Biochemist: The target is PaaJ, a phenylacetate-CoA oxygenase subunit from Saprospiraceae, or possibly one domain of it.

Target sequence: MVMTYTGNDVIALLKEVADPEIPVLSVVDLGIIEKVCVDGNRLYLGILPTYNGCPAIDLIRLMIHEKCYDAGFRDIEIEYLKTPHWTTDRISPEGMNSLREYGIAAPDKSTRIDQLIHGISTIRCPKCDSSHTFLISAFGSTPCKALMQCKDCHEPFEYFKCNGIPND

Starting minibinder: NKSRKEIIREKKNLFKKILIAIKIAKKFFERYYFRRVGFNEIKFKDPNSRERYLRMQGRDAIGQFKQLAKLFIKTLKRFIKLQ

The predicted pose of the binder on its target:
């Protein structure tokens, strides 16, 4: 059993752990891994929940623990950090591409949900890249997503709303 | 190699993980169910768009339950191997 993992080795390991709500994204691509401290077979991870009350964060913790245990770690501490708050800026460029391939429009800082509600959109369709898109529902499969449709190719798709903060 | 006390403690920890996984599965199912109820109120321009969205939701749900099943099976295998 190899006990000389670096923090980068742990990051590489965690790239194999998928987000259960968006399986094409690893927990690394999603940007929820804030702290990694490795000391022999001891591991500390600080992780950020994407929104309050998300059931996925507890599952992610269990999945990370199992992945690290299989790699040889035995003293594994995973802490939910209160700060910083997770934002969509933490999604990696690779993560943004994976979202589009999966059919989810990536967060766009220039777009507010109230603009979408009033019919104003520049969100690009993940299938055909058209900017002629419109909101169907402010809430998609999770509170952090909205349901949209392309006017050009008619593809329905979810939009990962900017800031990742769950609606009230 | 492990003492009986350590085996009992490890079984308790694995059992807690199973209960958490069941709780998470319940929350995912409740969210999926409520989404389907709200879906009937969503107006699509055409029925093909509605069907594509339903397929997309099913794909996402299958992925979520597959990940839960993998965790559950792995945890259960460890529980059984303890004795």
């Amino acid at each position: 059993m190899v006990m000389t993992y670096t923090g980068n080795d742990v990051i590489a390991l965690l790239k194999e752990v998928a987000d259960p709500e968006i399986p094409v994204l690893s927990v690394v691509d999603l940007g929820i891994i804030e702290k990694v401290c490795v000391d022999g077979n001891r591991l500390y991870l600080g992780i950020l929940p994407t929104y309050n009350g998300c059931p996925a964060i507890d599952l992610i913790r269990l999945m990370i623990h199992e992945k690290c245990y299989d790699a040889g770690f035995r003293d594994i501490e995973i802490e939910y950090l209160k700060t910083p708050h997770w934002t969509t800026d933490r999604i990696s460029p690779e993560g943004m591409n994976s979202l589009r391939e999966y059919g989810i429009a990536a967060p766009d800082k220039s777009t507010r949900i109230d603009q979408l509600i009033h019919g104003i959109s520049t969100i690009r369709c993940p299938k055909c890249d058209s900017s002629h898109t419109f909101l169907i529902s402010a809430f998609g499969s999770t509170p952090c997503k909205a349901l949209m449709q392309c006017k050009d190719c008619h593809e329905p798709f979810e939009y990962f709303k900017c800031n990742g903060i769950p609606n009230d | 190699n492990k003492s009986r006390k350590e085996i009992i403690r490890e079984k308790k920890n694995l059992f807690k993980k199973i209960l958490i996984a069941i709780k998470i599965a319940k929350k995912f199912f409740e969210r999926y169910y409520f989404r389907r109820v709200g879906f009937n109120e969503i107006k699509f321009k055409d029925p093909n768009s509605r069907e594509r969205y339903l397929r997309m939701q099913g794909r996402d749900a299958i992925g979520q339950f597959k990940q839960l099943a993998k965790l559950f099976i792995k945890t259960l295998k460890r529980f059984i191997k303890l004795q």

Where does the binder sit?

Structural biologist: Its two helices lie across the target's helix from Pro55 to Asp70, loops around Pro20 and Ser141, and strands bearing Leu147 and Glu158. All structures and binding outcomes here are computed, not measured.

Biochemist: Is binding impaired by giving the binder leucine in place of Ala21, tyrosine in place of Arg31, leucine in place of Lys45 and phenylalanine in place of Thr75?

Structural biologist: Not at all; predicted binding is greatly enhanced. Arg31's salt bridge to target Glu21 goes, but Tyr31 rests against the target's loop, hydrogen-bonding to its backbone at Gly140 and Thr142. Leu21, Leu45 and Phe75 meet target Leu62, Ile136 and Glu66, respectively. No replacement can be singled out, and all four enter the current lead.

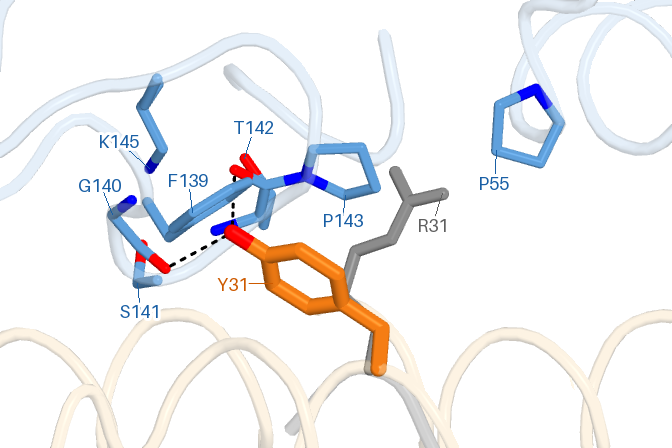
Tyrosine (orange) in place of binder Arg31 (gray), with target residues including Gly140, Thr142 and Pro143 (blue). These views use one predicted model apiece and draw its polar contacts as dashes; the text goes by what most predictions agree on, which may be fewer bonds.

Biochemist: Does a design with glutamine in place of Phe28, asparagine in place of Tyr31, serine in place of Gln57 and histidine in place of Phe75 outperform the current lead?

Structural biologist: No, it is predicted to underperform. All four smaller side chains only graze the target, and Asn31 seems too short to keep tyrosine's backbone hydrogen bonds.

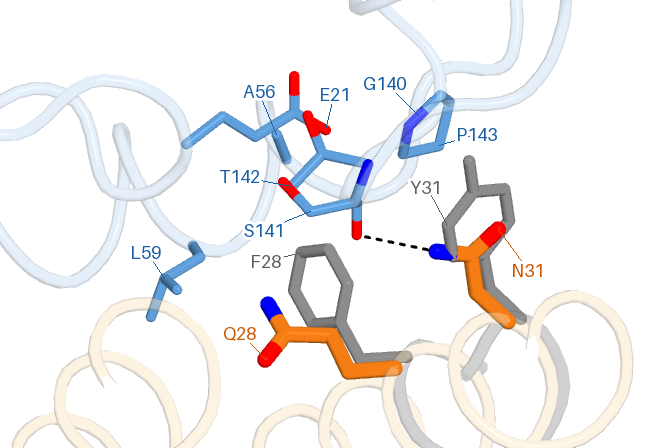
Asparagine in place of Tyr31 and glutamine in place of Phe28, near target Leu59 and Pro143.

Biochemist: Would glutamate in place of Ile24, alanine in place of Ser49, aspartate in place of Gln64 and glutamine in place of Lys74 hurt the binder's grip?

Structural biologist: Yes, modelled binding weakens. Ile24 lies against target Asp58 and Leu59, so glutamate there probably repels the aspartate. Lys74's salt bridge to target Asp70 also becomes just a hydrogen bond.

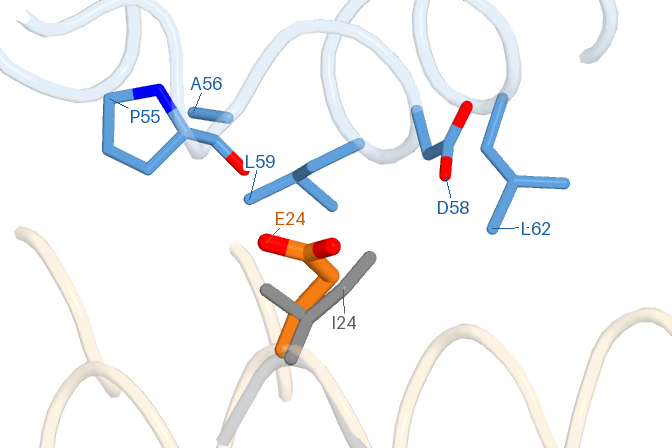
Glutamate in place of Ile24, beside target Asp58 and Leu59.

Biochemist: How would phenylalanine in place of Gly63 change the interaction?

Structural biologist: It is expected to strengthen it. Glycine makes no lasting contact, whereas the ring covers target Ala18, Pro20 and Pro23, and binder Gln64 settles against that same Pro20. Aromatic faces pair well with prolines, which likely explains the gain. Phe63 joins the current lead.

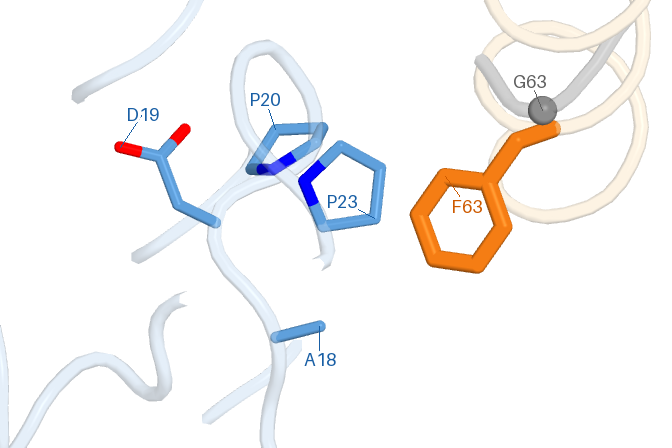
Phenylalanine in place of Gly63, with target Ala18, Pro20 and Pro23.

Biochemist: Is binding impaired by leucine in place of Glu41, isoleucine in place of both Leu45 and Leu71, and tyrosine in place of Lys74?

Structural biologist: Yes, in the prediction it is. Position 41 lets go of target Ile136, and Tyr74 cannot keep the salt bridge to target Asp70. Ile45's new contacts with target Phe134, Gln149 and His154 apparently don't compensate.

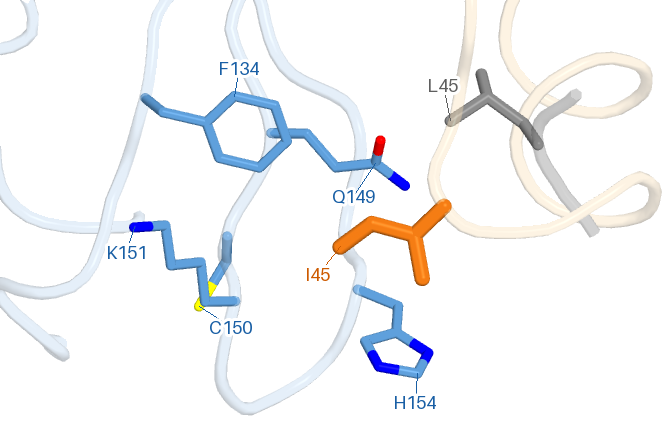
Isoleucine in place of Leu45, near target Phe134 and Gln149, with the old binder overlaid on the new pose.

Biochemist: Is it correct that valine in place of Ile20, alanine in place of Arg35, tyrosine in place of Arg59 and arginine in place of Gln67 beat the current lead?

Structural biologist: No, predicted binding is far weaker. Arg59's hydrogen bond to target Tyr102 disappears, and Ala35 hardly reaches target Phe139. Arg67 gains target Pro20 while binder Phe63 loses it, suggesting competition for that surface.

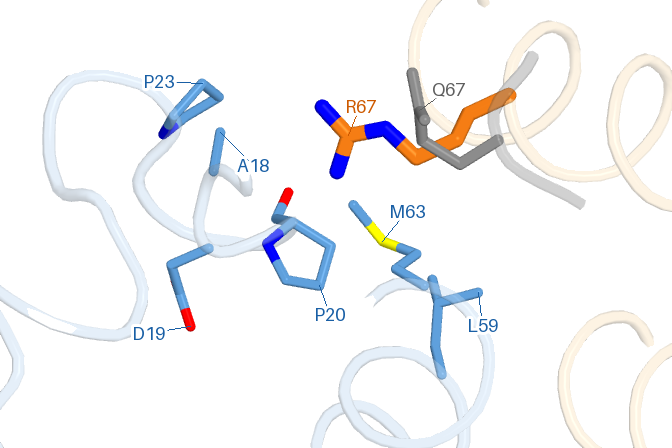
Arginine in place of Gln67, near target Pro20 and Met63.

Biochemist: Would threonine in place of Arg35, tryptophan in place of Arg52 and isoleucine in place of Tyr53 loosen the grip?

Structural biologist: No, the modelled grip improves. Position 52 trades a salt bridge with target Glu155 for broad contact with target Leu147, Pro156, Phe157 and Glu158. Ile53 keeps tyrosine's packing without its hydrogen bonds, and Thr35 only brushes the target. Burying the large ring may outweigh those losses, though its effect isn't isolated. The current lead takes all three.

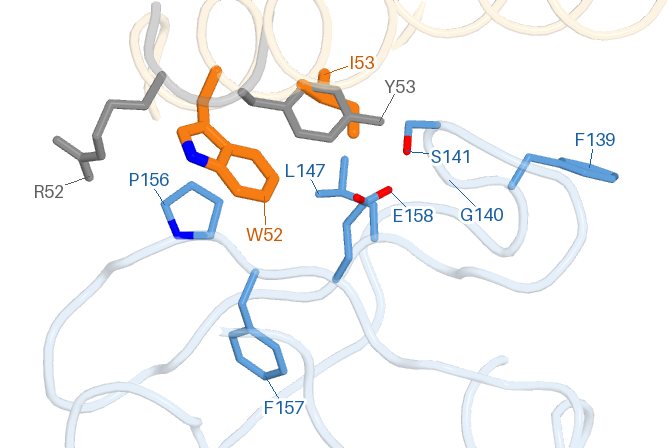
Isoleucine in place of Tyr53 and tryptophan in place of Arg52, with target Leu147, Pro156 and Glu158.

Biochemist: What would methionine in place of Ser49, tyrosine in place of Arg59 and valine in place of Phe63 do to the interaction?

Structural biologist: They are predicted to weaken it. The first two give up hydrogen bonds to target Gln149 and Tyr102, respectively. Valine keeps target Pro23 but seems too small to cover Pro20 as well.

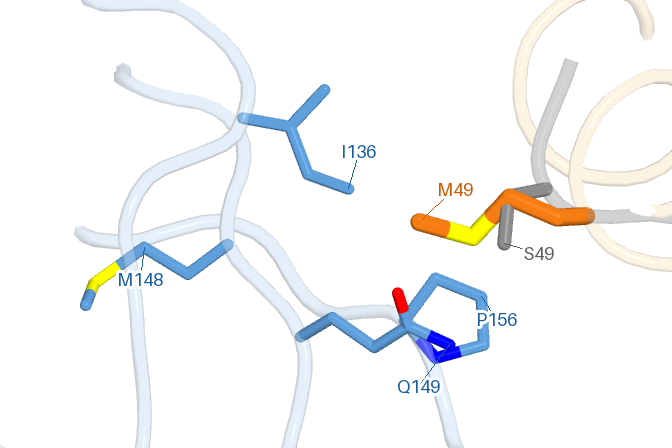
Methionine in place of Ser49, among target Ile136, Gln149 and Pro156.

Biochemist: Does binding suffer with arginine in place of Phe39, isoleucine in place of Phe44 and aspartate in place of Leu68?

Structural biologist: Yes, predicted binding suffers badly. No reliable arrangement of the complex emerges, so the new contacts are unknown. In the current lead, these positions cover target Phe139, Ile136 and Leu59, respectively, and bringing charges to such nonpolar surfaces is plausibly costly.

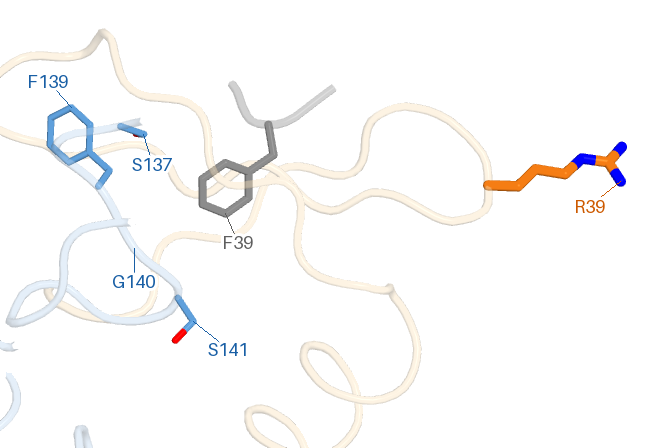
Arginine in place of Phe39, overlaid on the earlier pose near target Phe139 and Gly140.

Biochemist: Is it fair to say that serine in place of Asp60 outperforms the current lead?

Structural biologist: No, computed binding is on par, so Asp60 stays. Serine keeps the hydrogen bond to target Ser141. It loses a salt bridge to target Lys145 but also escapes the like charge of target Glu158, and those effects may cancel.

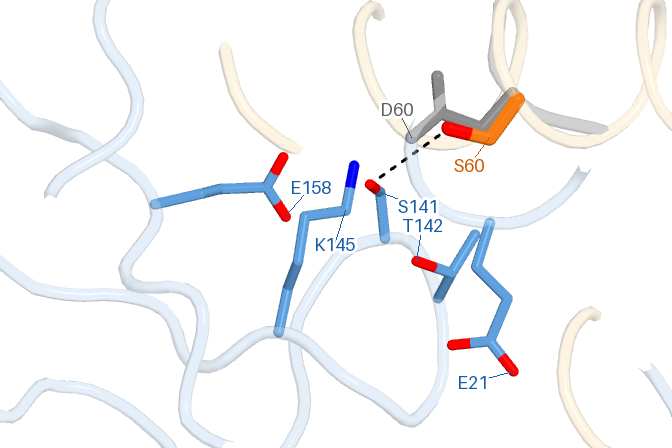
Serine in place of Asp60, with target Ser141, Lys145 and Glu158.

Biochemist: Would threonine in place of Lys17, leucine in place of Phe44 and alanine in place of Gln64 hurt the grip?

Structural biologist: Yes, binding is expected to weaken. Each smaller side chain surrenders something: Thr17 the salt bridge to target Glu66, Leu44 the contact with target Ile136 and Leu147, and Ala64 most of the contact with target Pro20.

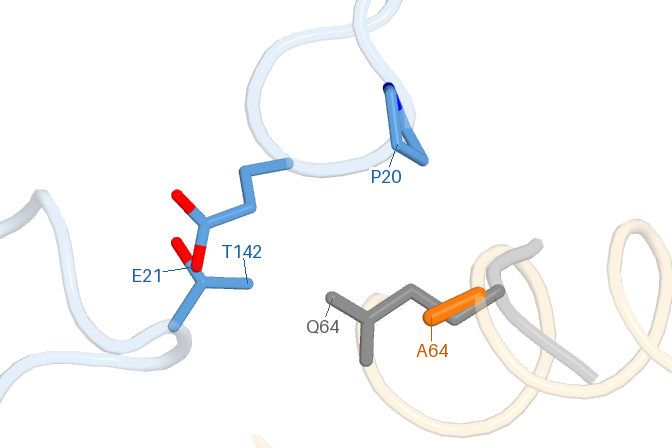
Alanine in place of Gln64, near target Pro20, Glu21 and Thr142.

Biochemist: How would arginine in place of Tyr31, glutamate in place of Phe34, lysine in place of Arg59 and serine in place of Lys74 change things?

Structural biologist: They would weaken the modelled interaction. Arg31 hydrogen-bonds to target Tyr51 instead of the loop backbone, and Glu34 leaves target Phe139. Lys59 scarcely meets target Tyr102, while Ser74 forfeits salt bridges to target Glu66 and Asp70.

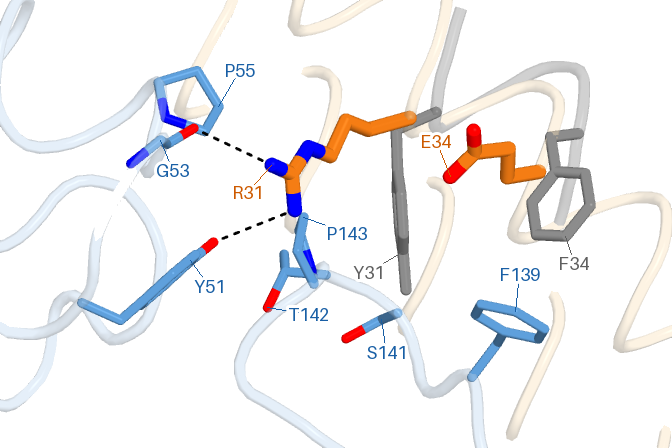
Arginine in place of Tyr31 and glutamate in place of Phe34, with target Tyr51, Phe139 and Pro143.

Biochemist: Is binding impaired by phenylalanine in place of Lys17?

Structural biologist: No, predicted binding is preserved. The ring keeps target Leu62 and adds His65, perhaps offsetting the lost salt bridge to target Glu66. The current lead retains lysine.

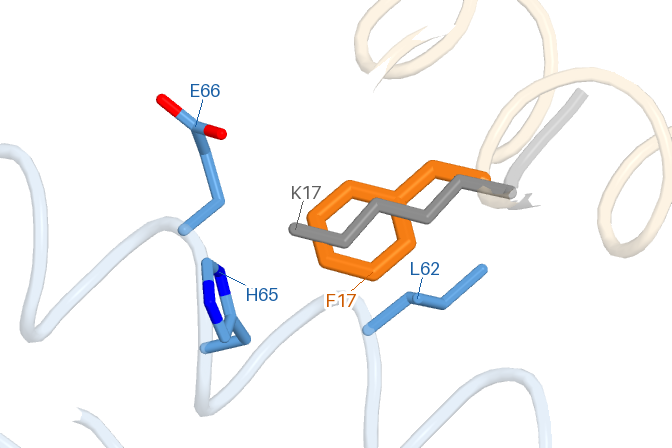
Phenylalanine in place of Lys17, beside target Leu62, His65 and Glu66.

Biochemist: Does leucine in place of Gln67 outperform the current lead?

Structural biologist: No, it underperforms in the prediction. Leucine keeps target Met63 and adds Leu59, so local contacts don't explain this. Farther away, binder Phe39 and Phe44 lose some packing, which might contribute.

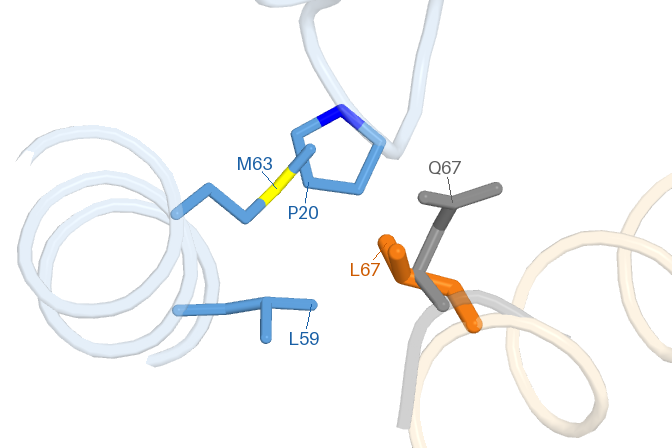
Leucine in place of Gln67, near target Pro20, Leu59 and Met63.

Biochemist: Would valine in place of Tyr31, isoleucine in place of Phe34, tyrosine in place of Trp52 and arginine in place of Gln64 hurt the grip?

Structural biologist: Yes, computed binding falls sharply. Val31 still touches the target's loop but lacks tyrosine's hydrogen bonds, Ile34 loses target Phe139, and Tyr52 holds none of tryptophan's contacts. Arg64's new hydrogen bond to the backbone of target Pro20 seems insufficient compensation.

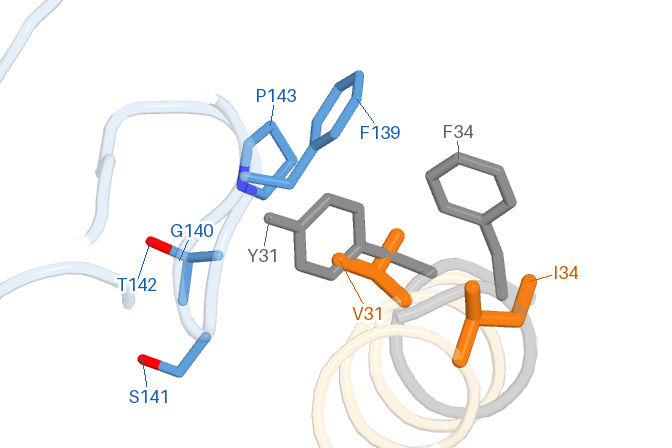
Valine in place of Tyr31 and isoleucine in place of Phe34, along target Phe139 to Pro143.

Biochemist: How would threonine in place of Glu41, leucine in place of Gln57 and lysine in place of Ala69 change the interaction?

Structural biologist: They likely wouldn't change predicted binding. Positions 41 and 69 have no stable partner before or after. Leu57 leans on target Ser141, while binder Phe39 slips off target Phe139. None is kept.

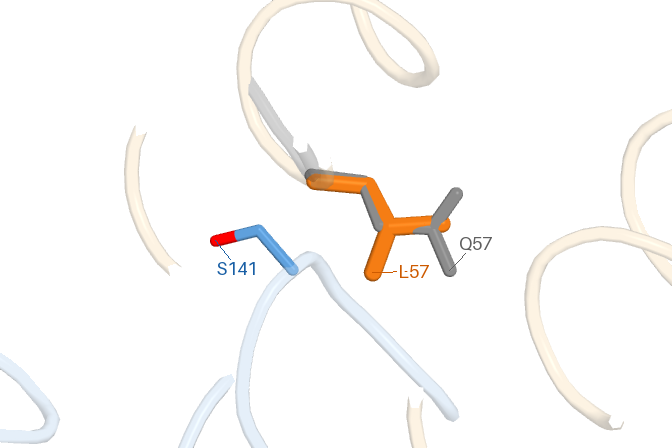
Leucine in place of Gln57, beside target Ser141.

Biochemist: Which design is best overall?

Structural biologist: The current lead, carrying Leu21, Tyr31, Thr35, Leu45, Trp52, Ile53, Phe63 and Phe75. It is predicted to bind far better than the start, with a confidently modelled interface.

Its sequence: NKSRKEIIREKKNLFKKILILIKIAKKFFEYYYFTRVGFNEIKFLDPNSREWILRMQGRDAIFQFKQLAKLFIKFLKRFIKLQ

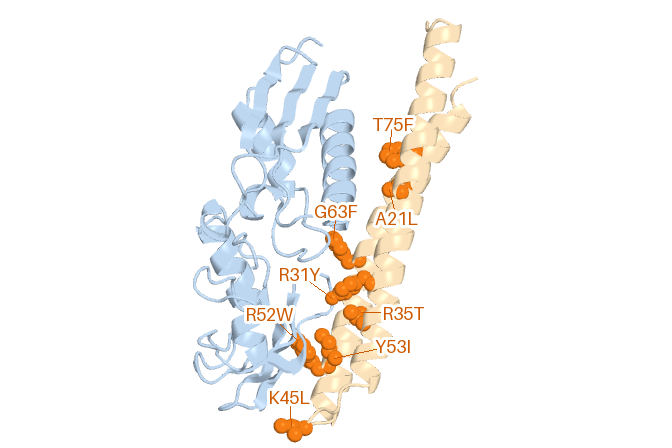
The final complex, with the target pale blue, the binder pale orange and side chains that differ from the start as orange spheres.

Biochemist: What does this target want from a binder?

Structural biologist: The predictions favor aromatic side chains on its loops and strands. The clearest case is binder Phe63 over target Pro20 and Pro23. Grouped replacements also support Tyr31 bonding to the target's loop backbone, Trp52 and Phe44 on its strands, and Phe34 and Phe39 around target Phe139.

Along the target's helix, they favor nonpolar binder residues at 24, 28 and 68, and Lys74 facing target Glu66 and Asp70. Binder Arg59 appears to suit target Tyr102, while binder positions 17 and 60 tolerate some change. They argue against shrinking the aromatics, placing acids near target Asp58 and Leu59, and putting leucine in place of binder Gln67.